Designing a nanobody against a DUF192 domain-containing protein

The target is a DUF192 domain-containing protein from Pseudomonadota: MTRAGRFGALALAVLWGTASAAASDARLPLRIGPHAFQVELAATPQQRQRGLMGRTHLAADGGMLFVFEQPGRHCFWMHDTPLPLSIAFIDSAGRIASLADMQPRTETPHCPSADVRYALEVRQGEFQRRGITARMQVGGLPQ

The starting nanobody, numbered sequentially along its chain, is: QVQLQESGGGLVQPGGSLRLSCAASGTTDTLTFVGWYRQAPGKERELVASIQTNSPPYYAESVEGRFTISRDNVKNTLYLQMNSLKPEDTAMYYCRDLISDSWGQGTQVTVSS

Structure prediction before any mutation:
């Protein structure tokens, strides 16, 4: 009488702290008229706050797309940002509202002319070189 | 013309706390992009913390987890709660409205045993 039951011990691996936002190497393709960009995405508050700080290299068709949960007058600065950048502020409809060139390592705020849902940073001069201006449509934006 | 006045500095022992205040006047607009800076003797002025409407606060690495920036839009006042103070935090502390590029006169914080 009495079989001792064998219970398999389930090892519960407590996976803690894997929620660090791993830097994504995946690039998002964007298009503005005939011009293609392959950009990094900053969609969380932490990713947006870090932005391109400390970066010294960016491909000519590279950049970073900032995505905000809500439209707003989201201002940008160049704190701890050594790479000269240009920014395009993009409204909820995907249209460029305004653009600016930004001086490295400055804390001068650059604010959009209207409420925006996106901002695209690229190497300074890349918008001008390509004739990209306000009112142009940006394709490939995430919802 | 935004006018800024800091207060709340003083002498404190290591591990102590202080709360700085910066009262803004001369405008009816809310402060939308504001920050605290500090300058130790012989050093360049450095950003300590900033806050922008609809964004999380930014903190310099040296103060993250110890300092808290906050804003009261009704009083038009910026705050810096400084906990676990270290001798390295000794500096003149300034508030700045980044939009108007206005600075206060500063308040001294001294951390020594």
């Amino acid at each position: 009488m009495t079989r001792a039951g064998r219970f398999g011990a389930l090892a519960l691996a407590v996976l803690w702290g894997t929620a660090s936002a791993a830097a994504s190497d995946a690039r998002l393709p964007l298009r503005i008229g005939p011009h293609a960009f392959q950009v990094e995405l900053a969609a969380t508050p932490q990713q947006r706050q870090r932005g391109l700080m400390g970066r010294t290299h960016l491909a000519a068709d590279g950049g970073m797309l900032f995505v905000f949960e809500q439209p707003g007058r989201h201002c940008f600065w160049m704190h701890d940002t050594p790479l000269p950048l240009s920014i395009a502020f993009i409204d909820s409809a995907g249209r460029i509202a305004s653009l600016a060139d930004m001086q490295p390592r400055t804390e001068t705020p650059h604010c959009p002319s209207a409420d925006v849902r996106y901002a695209l940073e690229v190497r300074q001069g890349e918008f001008q070189r390509r004739g990209i201006t306000a009112r142009m449509q940006v394709g490939g934006l995430p919802q | 013309q935004v006018q800024l006045q800091e207060s709340g500095g003083g002498l404190v022992q290591p591990g102590g706390s202080l709360r700085l205040s910066c009262a803004a006047s001369g405008t009816t607009d809310t402060l939308t992009f504001v920050g605290w800076y500090r300058q130790a003797p012989g050093k360049e002025r450095e950003l300590v913390a900033s806050i922008q409407t609809n964004s999380p606060p930014y903190y310099a690495e040296s103060v993250e987890g110890r300092f808290t920036i906050s804003r009261d839009n009704v009083k038009n006042t910026l705050y810096l709660q400084m906990n676990s103070l270290k001798p390295e935090d000794t500096a003149m502390y300034y508030c700045r409205d980044l939009i108007s590029d206005s600075w206060g006169q500063g308040t001294q914080v001294t951390v020594s045993s």

All structures and binding effects described here come from computation, not measurement.

How does L98E, in the binder's CDR3, change predicted binding? It erodes it severely. L98 rests against the target's W77, E107 and P109, whereas the mutant cannot be placed on the target with confidence. Glutamate probably suits this spot poorly, bringing a negative charge close to E107 and giving up a nonpolar contact with W77.

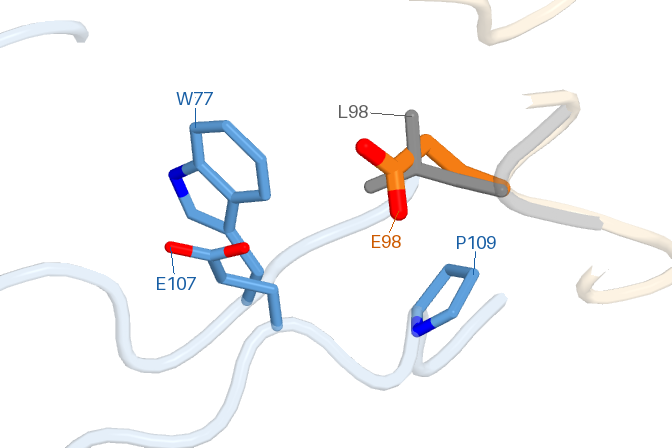
L98E laid onto the earlier design's pose near target W77, E107 and P109, with the old side chain gray, the new one orange and target residues blue. In every panel, a dashed line is a polar contact in that particular model; the discussion ignores those that don't recur across predictions.

Does the CDR1 mutant F33V hold the target more tightly? Seemingly not; its predicted grip loosens sharply. The binder's F33 lies against target C75, W77 and P109, and with valine no reliable binding arrangement emerges. Both side chains are hydrophobic, so the likely loss is the reach and flat face of the ring.

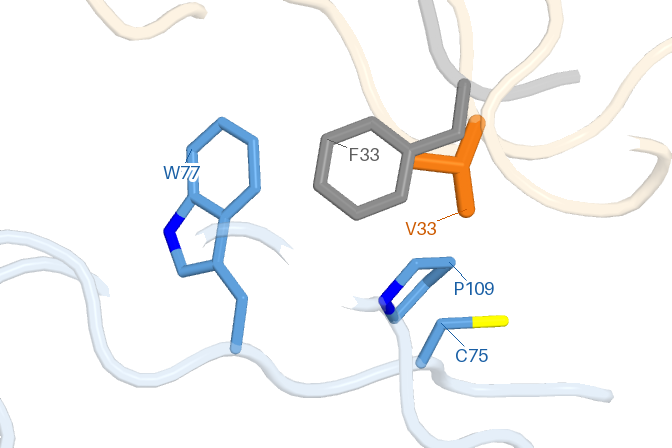
F33V with target C75, W77 and P109.

Is a mutant combining P56S in CDR2 with L98K stronger or weaker than the parent sequence? Far weaker, by prediction. The binder's P56 touches target P45 and hydrogen-bonds to Q49 through its backbone, but the mutant has no dependable pose. Lysine could in principle pair with target E107, yet it again puts a charge where leucine meets W77. The effects of the two edits cannot be separated.

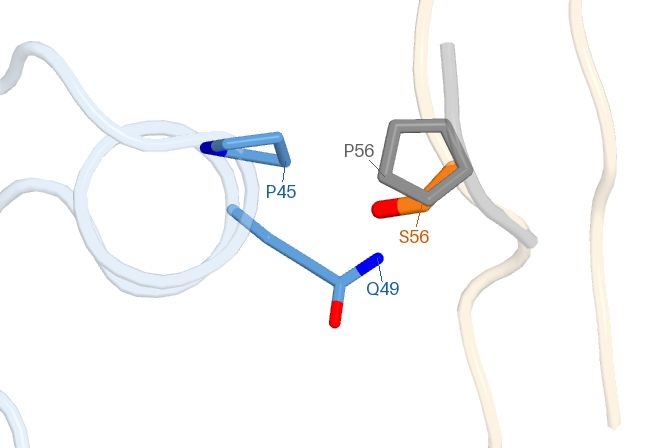
P56S laid onto the earlier design's pose beside target P45 and Q49.

Does S50F, in CDR2, leave predicted binding intact? Yes, essentially untouched. Serine only grazes target W77, while phenylalanine packs against it, and the binder's Y58 gains contact with target M53 and a hydrogen bond to D80. There seems to be room for a ring, but the added contacts bring no clear benefit, and S50 stays.

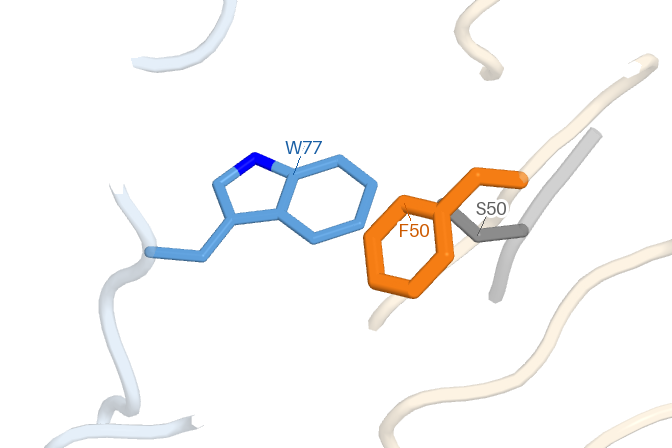
S50F beside target W77.

What does S50Y do to predicted affinity? Nothing discernible. Tyrosine also meets target W77, while the binder's Y58 loses its packing and hydrogen bond with H79, and L98 loses touch with P109. Position 50 appears to tolerate either ring without needing one, so the parent sequence is still the starting design.

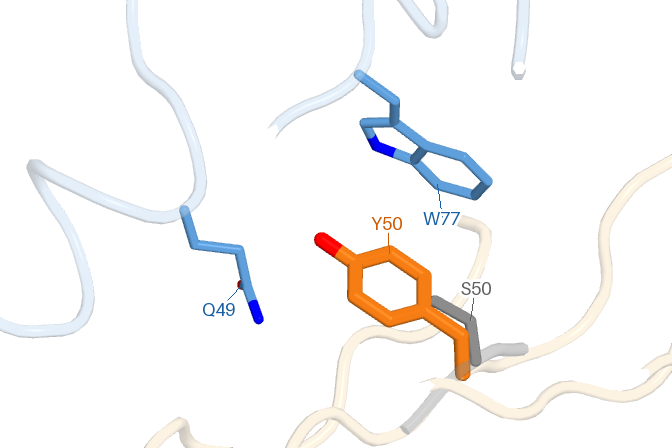
S50Y with target Q49 and W77.

How does the CDR2 edit P57I alter modelled binding? It weakens it greatly. The binder's P57 hydrogen-bonds to target Q49 through its backbone, and the isoleucine mutant finds no convincing placement. Proline restricts backbone rotation, so its job may be to hold the loop in shape.

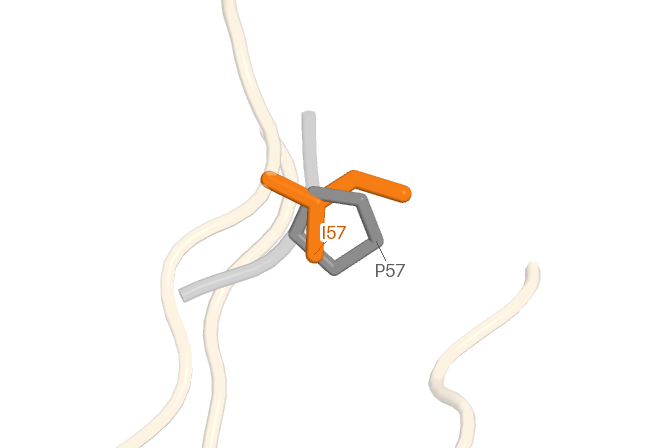
P57I, with no target residue close enough to be drawn.

Does N54D, also in CDR2, give a tighter hold? Seemingly yes, the predictions say. Asparagine has no consistent contact with the target, while aspartate just brushes H74. A negative charge may suit the neighborhood of that histidine and target R48, though so faint a contact hardly explains the gain. N54D joins the parent sequence.

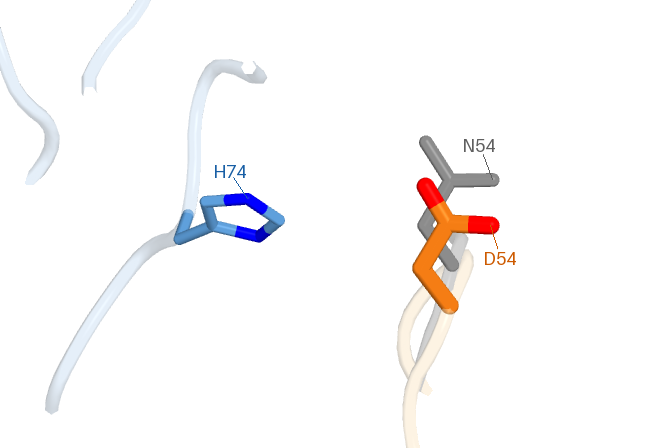
N54D near target H74.

Is the CDR1 mutant T28D a stronger or weaker binder? Neither; it is predicted to be about on par with the parent sequence. Neither threonine nor aspartate keeps contact with the target here, which probably explains the indifference. The edit is not kept.

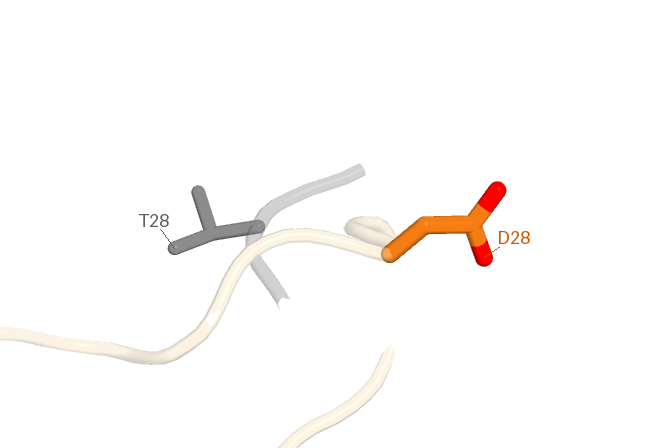
T28D, with no target residue near enough to be shown.

Does P56A preserve predicted binding? Yes, and it improves it. Where proline touches target P45 and bonds to Q49, alanine nestles against P45, Q46 and Q49 and makes a backbone-to-backbone hydrogen bond with P45. Unlike proline, alanine has a backbone NH to donate, and its small size may let the loop settle against this helix.

Elsewhere, the binder's D54 gains a backbone hydrogen bond to target R48 and I99 reaches C75, while F33 loses C75 and P109 and Q52 stops packing on C75. P56A is carried forward alongside N54D.

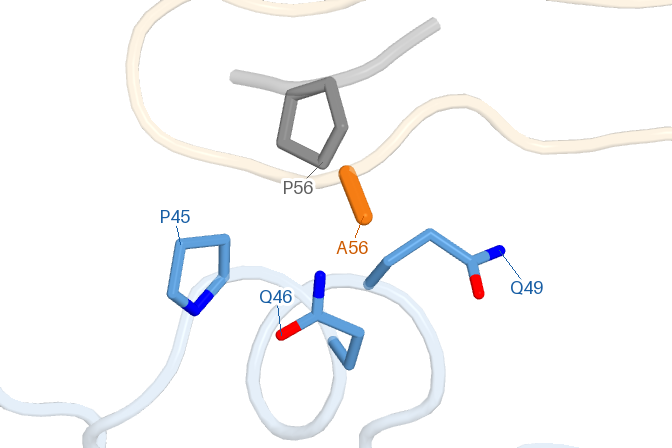
P56A with target P45, Q46 and Q49.

What effect does Q52Y, in CDR2, have on computed affinity? Affinity falls steeply. Glutamine hydrogen-bonds to the backbone of target C75. Tyrosine bonds to the backbone of R73, H74 and C75, also bonds to H74 itself, and packs against H74 and C75. These richer contacts do not explain the decline, though the bulky ring may be awkward to accommodate. Q52 remains.

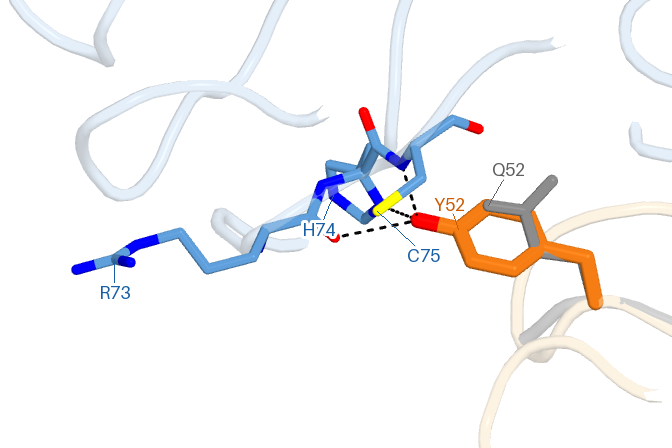
Q52Y with target R73, H74 and C75.

How does F33V change predicted binding now that the parent sequence carries N54D and P56A? It again erodes it badly. The binder's F33 now packs only against target W77, yet replacing it still leaves no trustworthy pose. This suggests that the ring's contact with W77 matters in its own right.

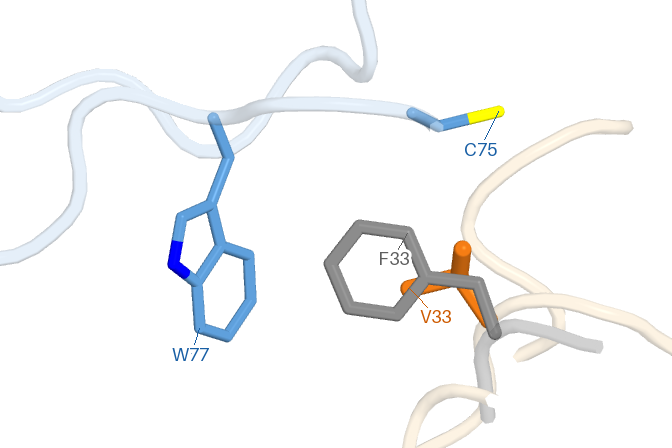
F33V with target C75 and W77.

Does the L98F mutant grip the target more firmly? Seemingly not; its modelled hold loosens. Phenylalanine packs on target W77 as leucine does, and the binder's F33 regains C75, but the salt bridge from binder R96 to target E107 disappears. The larger ring may disturb that neighboring pair. Leucine stays, apparently offering the best mix of size and nonpolar character among the residues tried.

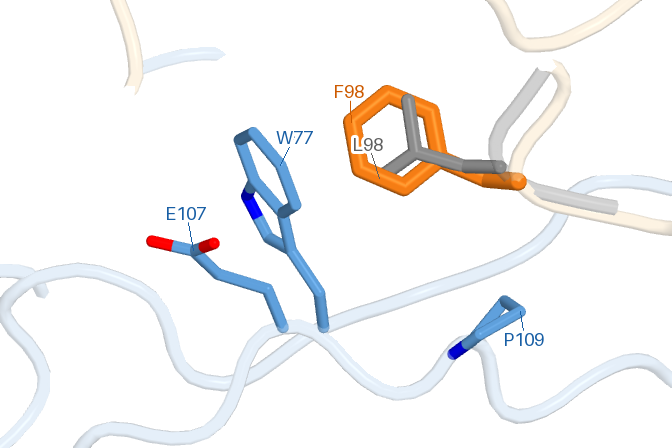
L98F with target W77, E107 and P109.

Is A56E stronger or weaker than the parent sequence? Weaker, in the prediction. Glutamate still touches target P45 and Q49 and trades packing on Q46 for a hydrogen bond, but it loses alanine's backbone bond with P45. The binder's F33 recovers C75 and P109, evidently without compensating. A long, charged side chain may keep the backbone from the helix, and alanine is retained.

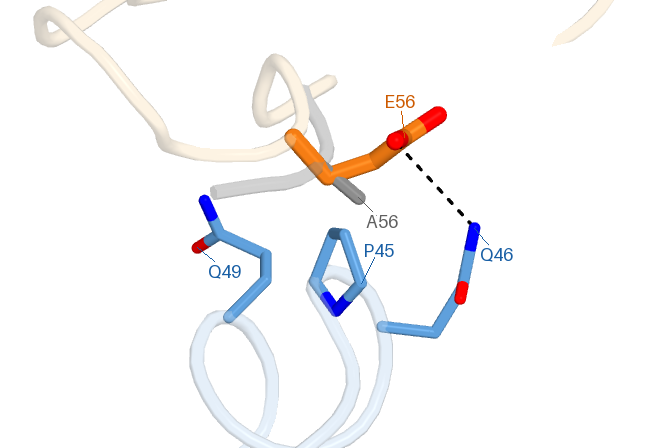
A56E with target P45, Q46 and Q49.

Do Q52N and S55F, together in CDR2, leave predicted binding intact? Yes, and they improve it. The shorter asparagine keeps glutamine's hydrogen bond to the backbone of target C75. Serine merely skims target P45, R48 and Q49, whereas phenylalanine packs against R48, Q49, F68 and F76. The binder's D54 also reaches F68, and F33 regains C75 and P109.

Filling a partly aromatic patch with a ring is a plausible source of the gain, but neither edit is tested alone. Both enter the parent sequence.

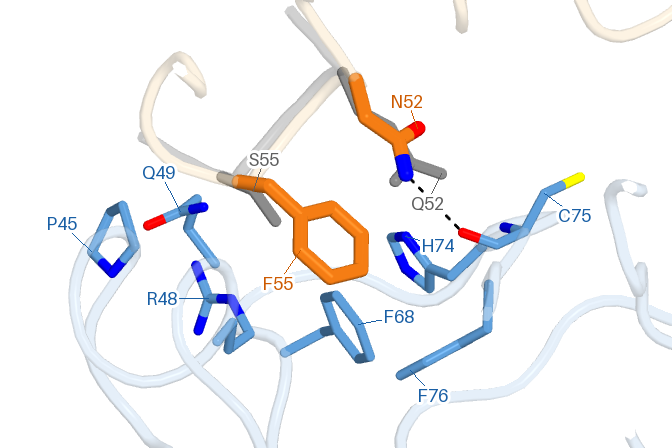
Q52N and S55F with target P45, R48, Q49, F68, H74, C75 and F76.

How does pairing F33W with V34A in CDR1 affect expected affinity? Affinity drops markedly. Tryptophan keeps phenylalanine's contacts with target C75, W77 and P109 and adds F76, while the binder's I99 loses P109. Position 34 has no lasting target contact with either residue. The larger ring may crowd the site, or alanine may weaken the nanobody's own core; the pair cannot be untangled, and neither is kept.

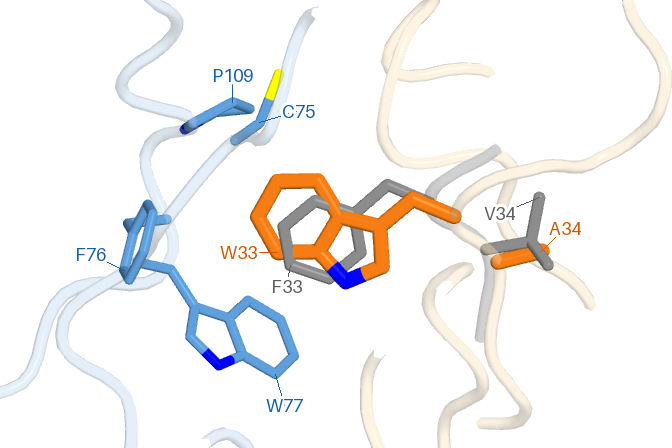
F33W and V34A with target C75, F76, W77 and P109.

The best design overall carries Q52N, N54D, S55F and P56A. It has a confidently modelled interface and is predicted to bind far better than the start: QVQLQESGGGLVQPGGSLRLSCAASGTTDTLTFVGWYRQAPGKERELVASINTDFAPYYAESVEGRFTISRDNVKNTLYLQMNSLKPEDTAMYYCRDLISDSWGQGTQVTVSS

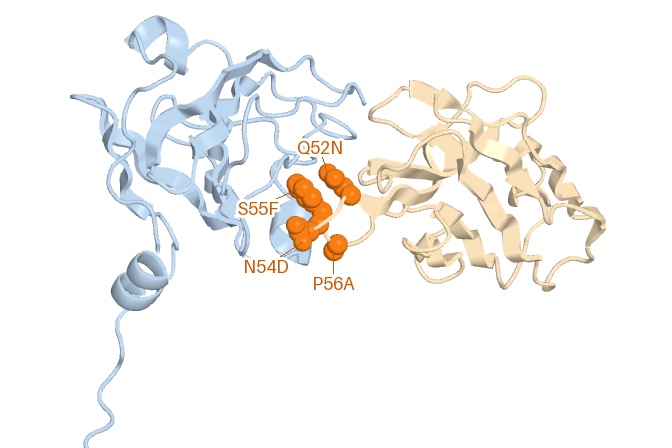
The whole final complex, with the target pale blue, the binder pale orange and side chains that differ from the start as orange spheres.

Around target W77, the predictions favor nonpolar side chains of well-matched size: phenylalanine at binder position 33 and leucine at 98. In the final model, binder L47 and I99 extend this packing, Y37 and R96 engage target E107, and Y58 hydrogen-bonds to H79 and D80, although those binder positions are never varied.

In CDR2, the predictions favor aspartate at 54, a small alanine at 56 whose backbone can bond to target P45, and proline at 57. They also favor a compact amide at 52, bonding to the target's C75 backbone, together with an aromatic ring at 55 against F68 and F76.

They argue against valine at 33, glutamate or phenylalanine at 98, tyrosine at 52, glutamate at 56 and isoleucine at 57, and against the pairs P56S with L98K and F33W with V34A. Rings at 50 and a charge at 28 offer no clear benefit, and extra contacts alone are no guarantee of better predicted binding.